# Designing an antibody against a Trm112p-like protein

A helical methionine is the landmark of this site on a Trm112p-like protein: both chains of the starting antibody fragment gather hydrophobic side chains around it.

Target sequence: MRLITHNMLSCNIKGVTNGFPLKIEAEKVIEKEVDFNPEFLRHMFAKIEWKALVEAARSLGYAELPEDSSDATAIESSVDDESLLKKLHHALLELHLEEGALVCPETGRKFPVNKGIPNMLLHEDEV

Starting design: VH: EVQLLESGGGLVQPGGSLRLSCAASGFTFSDFAMSWVRQAPGKGLEWVSAISGNGVLIYYADSVKGRFTISRDNSKNTLYLQMNSLRAEDTAVYYCVKERSPGSGRSDYDMESWGRGTTVTVSS VL: QSVLTQPPSVSEAPGQRVTIACSGSSSNIGKGDVSWYQQLPGKAPTLLIYYNNKRPSGVSDRFSGSKSGTSASLAISGLQSEDEADYYCAAQKWYFGPMVFGGGTKVTVL

Predicted complex (target, then binder):
Amino acid sequence: MRLITHNMLSCNIKGVTNGFPLKIEAEKVIEKEVDFNPEFLRHMFAKIEWKALVEAARSLGYAELPEDSSDATAIESSVDDESLLKKLHHALLELHLEEGALVCPETGRKFPVNKGIPNMLLHEDEV
Amino acid sequence: EVQLLESGGGLVQPGGSLRLSCAASGFTFSDFAMSWVRQAPGKGLEWVSAISGNGVLIYYADSVKGRFTISRDNSKNTLYLQMNSLRAEDTAVYYCVKERSPGSGRSDYDMESWGRGTTVTVSS
Amino acid sequence: QSVLTQPPSVSEAPGQRVTIACSGSSSNIGKGDVSWYQQLPGKAPTLLIYYNNKRPSGVSDRFSGSKSGTSASLAISGLQSEDEADYYCAAQKWYFGPMVFGGGTKVTVL
């Protein structure tokens, strides 16, 4: 599971109001190379929940992202932003959670991740 | 080079079921999100459902939620739409859509592409 | 009913410029990216514009897109008979997932 996917996932248990971001319990992380696409990354930056991405990246062992999105806002305006875009690229698209769990921040419900695929299926009493 | 071939359309009674298939070729299927978009006769376009490349993220339009199921088989390069409890309002041409890749350049291989569609008619 | 509002039709003489308005809200165009599609009679739609103003490879620079606030516009310059088609705007937050369309605009070349 890539962190672009994590940034789009929430806990959908009935009655949960604060099911984002899902907490990560990482057991196995791999890296896979992806072609750098700065056009995509500039458009995605405006839409990403930045704090959720920084926290998730740290859970996978990657701490290169700035904590404050204001430092990241310079991405759109500067040649030096390619350095920051490459960090975003790596965190968002090249890190994979292969084994572990995603945890609802409100309920503590664990969704297992096996072979990079989270099982987000809800029990009958959770819908 | 990119080819999307929809099938499984036909005439069905209200309350019936159909399964649509989309055979994909000319690209690495598992790298791309896929969508279904429909167009009722003489009407505009309506987004129906989408699924990420690895199948983790699935979205449905409210009009089909609980009745339609999108799925994919990456070993067969095939996208599916299971349509249950069909209604007259579901009568449309259904298009299979390959979405653009987030990690690729701006080549035609990486860009959005549409199939020719398959026709579903729901009539008593 | 379409979520995005477009004029039902526009027409102009060959060689002229037409614009197609697309009106939405803060929940769609305001938060997302706009794309435009051309649908020739009896054919599937094809992508003309993505990310508000970008053209795919092979799309003529006679087509241009813009976005401002909760509205978008498609312009066709140097209008030609082969531009007669239906044109749809769409809005989407992510690179895939939930998408809303306009009702379509028929372009006629006089």

Every structure and binding effect described here is computed rather than measured. Numbering runs sequentially along each chain, not by an antibody scheme, and the baseline means the best design so far.

The methionine is target Met8, surrounded by heavy-chain Leu57 and Tyr59 and light-chain Trp94 and Phe96. Target Phe40 offers more hydrophobic surface, while target Glu39, His43 and Lys47 provide polar partners.

## Design 1: heavy-chain Ser104→Arg

Where heavy-chain Ser104→Arg is made, predicted affinity drops steeply. This CDR-H3 serine only grazes target Asn37, yet with arginine the antibody has no reliable placement. A long, charged side chain may be hard to accommodate here, although the contacts do not establish why.

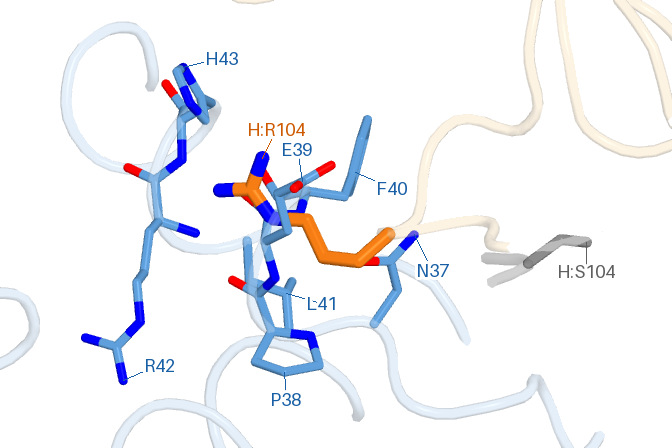
Heavy-chain Ser104→Arg, old side chain gray and new orange, with target Asn37 through His43 in blue. Dashes in these pictures mark polar contacts in a single prediction; the text goes by what most predictions agree on, which may be fewer bonds.

## Design 2: heavy-chain Tyr59→Asp/Ser104→Gly/Gly105→Met

When you put heavy-chain Tyr59→Asp/Ser104→Gly/Gly105→Met into the binder, computed affinity falls. Tyr59 rests against target Met8, while Ser104 and Gly105 brush target Asn37. The variant's position is uncertain. Aspartate is a poor chemical partner for methionine, but either loop substitution could also contribute.

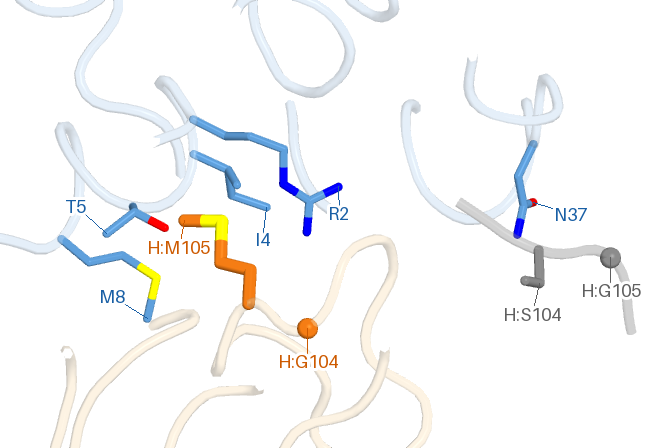
Heavy-chain Ser104→Gly/Gly105→Met with target Arg2, Ile4, Thr5, Met8 and Asn37.

## Design 3: heavy-chain Phe32→Tyr/Arg106→Ser, light-chain Tyr51→Phe

With heavy-chain Phe32→Tyr/Arg106→Ser and light-chain Tyr51→Phe in place, the binder is predicted to outperform the baseline. Neither heavy-chain position touches the target consistently, before or after. In CDR-L2, Phe51 keeps the tyrosine's packing against target Glu39 and His43 and adds Phe40. Light-chain Asp33, Lys54 and Lys93 also gain packing against target His43, Glu39 and Lys47, respectively.

Removing the hydroxyl may let the ring settle closer to the helix, though no single substitution can be credited. All three carry forward.

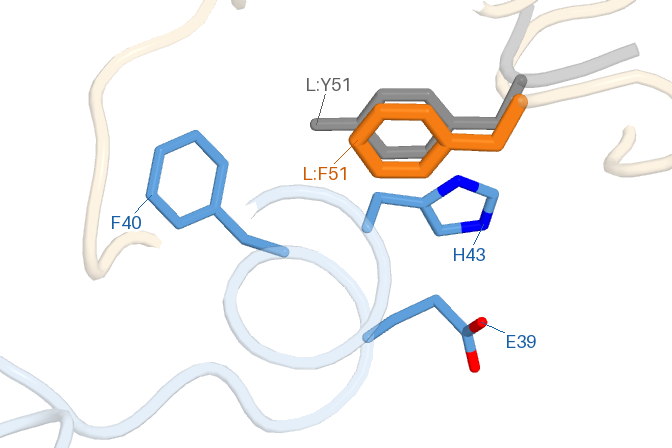
Light-chain Tyr51→Phe with target Glu39, Phe40 and His43.

## Design 4: heavy-chain Leu57→Phe/Pro102→Ile, light-chain Asp33→Gly

Combining heavy-chain Leu57→Phe/Pro102→Ile with light-chain Asp33→Gly severely compromises predicted affinity. In the baseline, Leu57 lies against target Thr5, Met8 and Leu9, and Pro102 against target Phe40 and Leu93. Asp33 hydrogen-bonds to target His43 and forms a salt bridge with target Lys47. Glycine cannot supply those side-chain bonds, and the other substitutions reshape hydrophobic contacts. Any of them might explain why no convincing complex emerges.

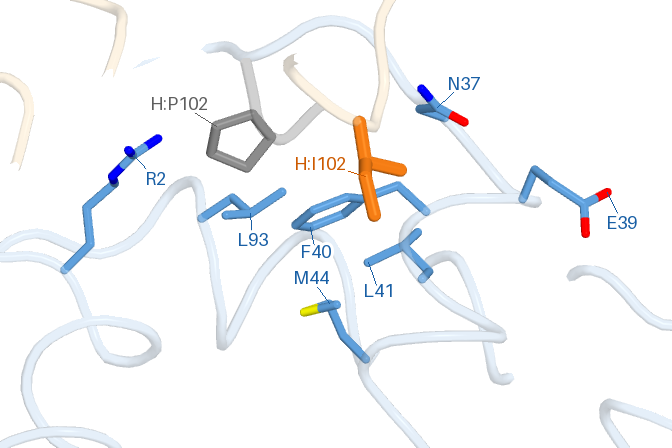
Heavy-chain Pro102→Ile with target residues including Phe40, Met44 and Leu93.

## Design 5: light-chain Asn52→Leu/Gln92→Glu

According to the structural model, light-chain Asn52→Leu/Gln92→Glu greatly decreases binding. Asn52 only skims target His43, and Gln92 target Lys47. A glutamate near a lysine looks attractive on paper, yet the variant cannot be placed reliably. Such faint contacts do not explain the loss.

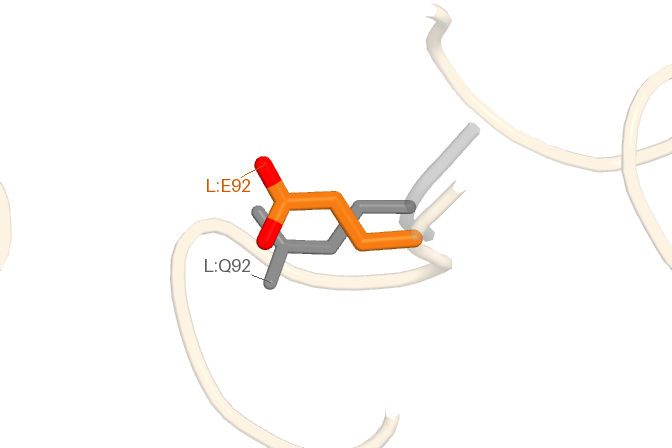
Light-chain Gln92→Glu, with no target residue near enough to draw.

## Design 6: heavy-chain Leu57→Met

Where heavy-chain Leu57→Met is made, modelled affinity falls sharply. The CDR-H2 leucine fits against target Thr5, Met8 and Leu9, whereas methionine leaves the binding arrangement unresolved. Both are hydrophobic and similar in size, so this patch probably depends on leucine's branched shape, which the straighter, more flexible methionine lacks.

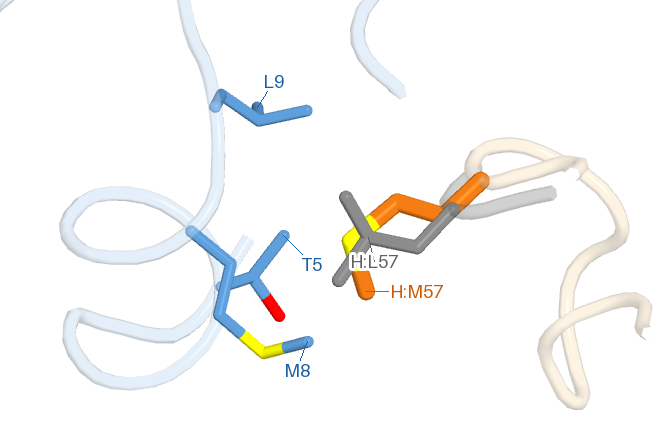
Heavy-chain Leu57→Met with target Thr5, Met8 and Leu9.

## Design 7: heavy-chain Pro102→Leu, light-chain Tyr95→Trp

When you put heavy-chain Pro102→Leu and light-chain Tyr95→Trp into the binder, expected affinity plunges. Both original residues press against target Phe40, with the proline also reaching target Leu93 and the tyrosine target Ile4. The variant has no dependable orientation. Enlarging both side chains may crowd this surface, and losing proline may loosen CDR-H3.

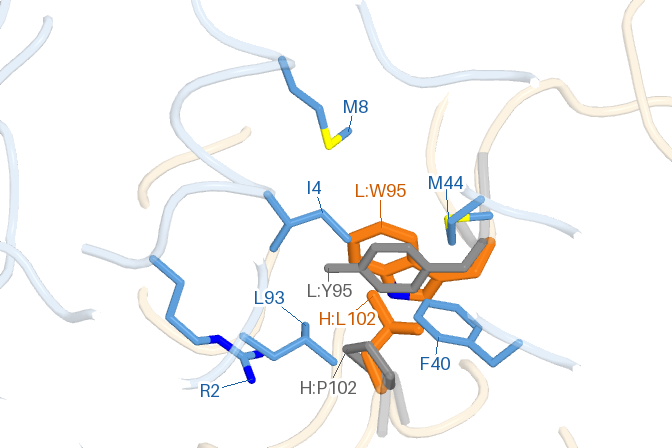
Heavy-chain Pro102→Leu and light-chain Tyr95→Trp with target residues including Ile4, Phe40 and Leu93.

## Design 8: light-chain Asp33→Tyr

With light-chain Asp33→Tyr in place, the binder is predicted to underperform the baseline. The aspartate's bonds to target His43 and Lys47 disappear, and the antibody sits differently, with tyrosine just brushing target Ser83 and Lys86. Because this substitution stands alone, it suggests that the small, acidic CDR-L1 side chain helps set the binding orientation.

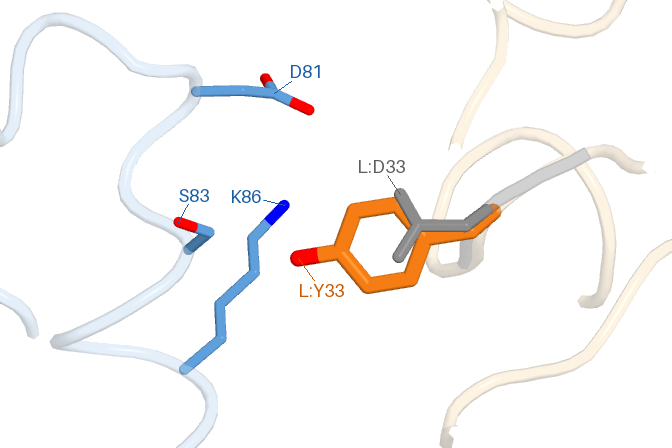
Light-chain Asp33→Tyr with target Asp81, Ser83 and Lys86.

## Design 9: heavy-chain Leu57→Phe/Gly105→Ile, light-chain Tyr95→Phe

Heavy-chain Leu57→Phe/Gly105→Ile together with light-chain Tyr95→Phe badly compromises computed affinity. A rigid ring replaces the leucine beside target Met8, a branched side chain replaces the glycine near target Asn37, and the ring against target Ile4 and Phe40 loses its hydroxyl. The new contacts are uncertain. Design 6 makes position 57 a suspect, without clearing the others.

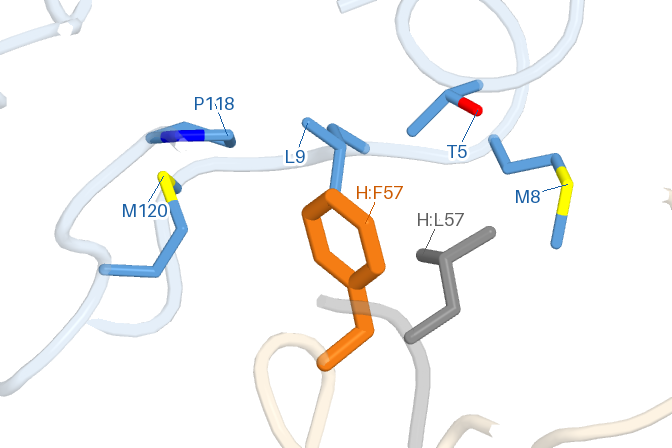
Heavy-chain Leu57→Phe with target Thr5, Met8, Leu9, Pro118 and Met120.

## Design 10: heavy-chain Gly105→Lys, light-chain Asp33→Ser

According to the model, heavy-chain Gly105→Lys with light-chain Asp33→Ser strongly decreases binding. No trustworthy placement remains. Serine can hydrogen-bond but has no charge to pair with target Lys47, which plausibly contributes. Replacing the flexible glycine near target Asn37 may also disturb CDR-H3.

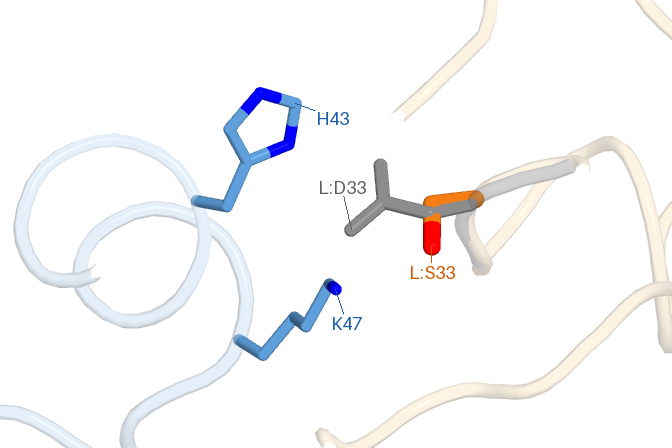
Light-chain Asp33→Ser with target His43 and Lys47.

## Design 11: heavy-chain Gly53→Asp

Where heavy-chain Gly53→Asp is made, predicted affinity climbs. The CDR-H2 glycine has no consistent target contact, whereas aspartate forms a salt bridge with target Arg2. The gain probably comes from adding a charge pair without giving up a contacting side chain. Asp53 joins the baseline.

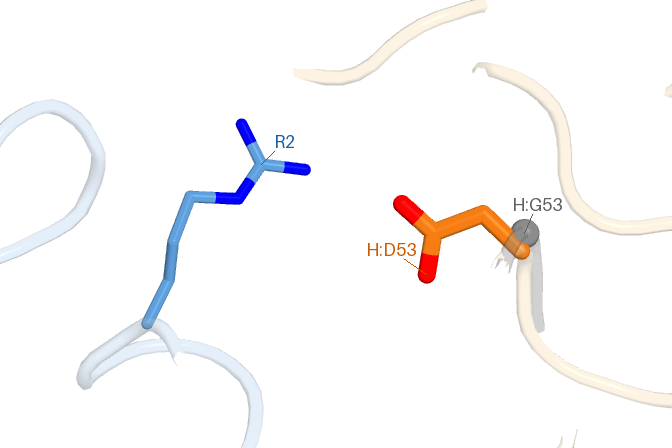
Heavy-chain Gly53→Asp with target Arg2.

## Design 12: heavy-chain Ser104→Phe, light-chain Tyr95→Ser

When you put heavy-chain Ser104→Phe and light-chain Tyr95→Ser into the binder, modelled affinity falls a long way. In the current baseline, Ser104 has a backbone hydrogen bond with target Asn37, and Tyr95 covers target Ile4, Phe40 and Met44. The variant's placement is doubtful. Serine is probably too small and polar to replace that ring, and phenylalanine may be too bulky at position 104.

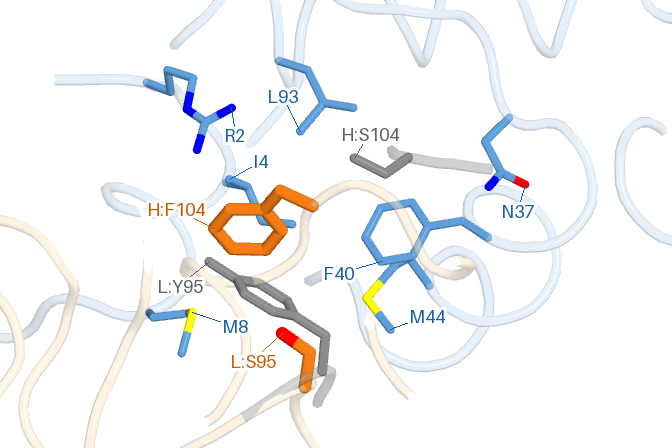
Heavy-chain Ser104→Phe and light-chain Tyr95→Ser with target residues including Ile4, Asn37, Phe40 and Met44.

## Design 13: light-chain Lys31→Met/Asp33→Asn/Phe51→Met

With light-chain Lys31→Met/Asp33→Asn/Phe51→Met in place, the binder is predicted to fall far below the baseline. Lys31 scarcely reaches target Lys47, but Asp33 pairs with its charge, and Phe51 lies across target Glu39, Phe40 and His43. Asparagine keeps aspartate's shape without the charge, and methionine lacks a flat aromatic face. Either loss could help explain why the complex becomes ill-defined.

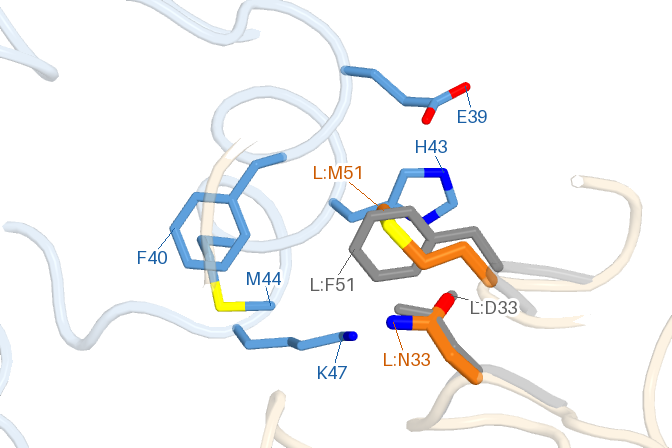
Light-chain Asp33→Asn/Phe51→Met with target Glu39, Phe40, His43, Met44 and Lys47.

## Design 14: heavy-chain Asp53→Gln/Gly103→Phe, light-chain Trp94→Gln

Heavy-chain Asp53→Gln/Gly103→Phe with light-chain Trp94→Gln severely compromises expected affinity. The antibody moves to another surface. Position 53 trades its salt bridge with target Arg2 for glancing contacts around target Gly61. Gly103 skirts the region around target Asn37, whereas Phe103 meets target Glu64, Leu65 and Pro66. Trp94 spans target Met8, Met44, Lys47 and Ile48, whereas Gln94 rests on target His90. Losing the broad tryptophan ring may destabilize the original arrangement, though its effect is not isolated.

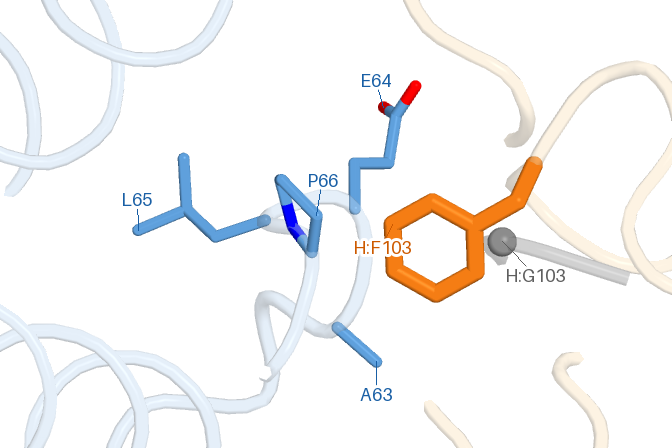
Heavy-chain Gly103→Phe with target Ala63, Glu64, Leu65 and Pro66.

## Design 15: heavy-chain Asn54→Gln/Ser104→Thr

According to the structural model, heavy-chain Asn54→Gln/Ser104→Thr greatly increases binding. Each side chain stays polar and gains one carbon. Position 54 shifts its faint contact from target Gly116 to Ile117, and position 104 exchanges its backbone hydrogen bond with target Asn37 for a light touch on Val34. Heavy-chain Asp53 also loses its salt bridge with target Arg2. These contacts do not account for the gain, nor can it be assigned to either substitution. Both are kept.

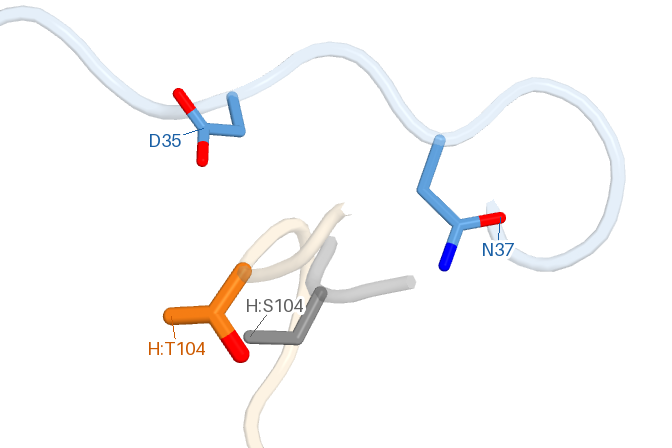
Heavy-chain Ser104→Thr with target Asp35 and Asn37.

## What this target wants from a binder

Design 15 is the best overall, with far better predicted binding than the start. It carries heavy-chain Phe32→Tyr/Gly53→Asp/Asn54→Gln/Ser104→Thr/Arg106→Ser and light-chain Tyr51→Phe.

Final design: VH: EVQLLESGGGLVQPGGSLRLSCAASGFTFSDYAMSWVRQAPGKGLEWVSAISDQGVLIYYADSVKGRFTISRDNSKNTLYLQMNSLRAEDTAVYYCVKERSPGTGSSDYDMESWGRGTTVTVSS VL: QSVLTQPPSVSEAPGQRVTIACSGSSSNIGKGDVSWYQQLPGKAPTLLIYFNNKRPSGVSDRFSGSKSGTSASLAISGLQSEDEADYYCAAQKWYFGPMVFGGGTKVTVL

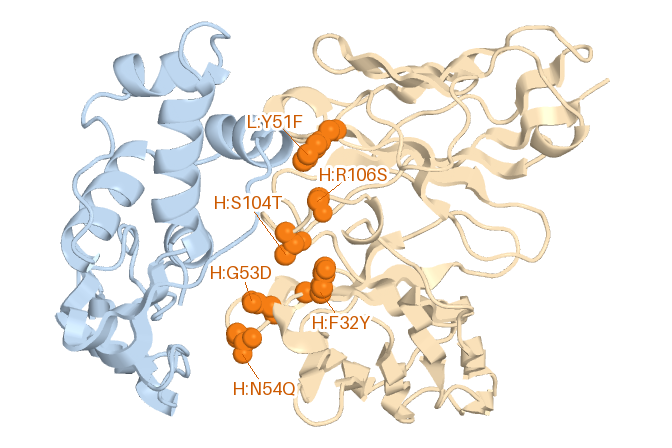
The final complex, target pale blue and binder pale orange, with side chains that differ from the start as orange spheres.

The predictions favor a closely fitted hydrophobic core. Branched heavy-chain Val56 and Leu57 cover target Thr5 and Leu9, and Leu57 joins the aromatic light-chain Trp94 and Phe96 around target Met8. Compact heavy-chain Pro102 and the rings of light-chain Phe51 and Tyr95 meet target Phe40.

Beside that core, they favor complementary polar groups: acidic light-chain Asp33 for target His43 and Lys47, basic light-chain Lys54 for target Glu39, and a backbone hydrogen bond between light-chain Lys93 and target Lys47. At the edge, they prefer aspartate at heavy-chain position 53, although its salt bridge does not persist, and the neutral polar pairing of heavy-chain Gln54 and Thr104.

Single substitutions argue against methionine at heavy-chain position 57, arginine at heavy-chain position 104 and tyrosine at light-chain position 33. Combined substitutions caution, less directly, against enlarging heavy-chain positions 102 to 105 substantially or replacing light-chain Trp94 and Tyr95. Even residues that hardly touch the target deserve care, because changing them can move predicted affinity a long way in either direction.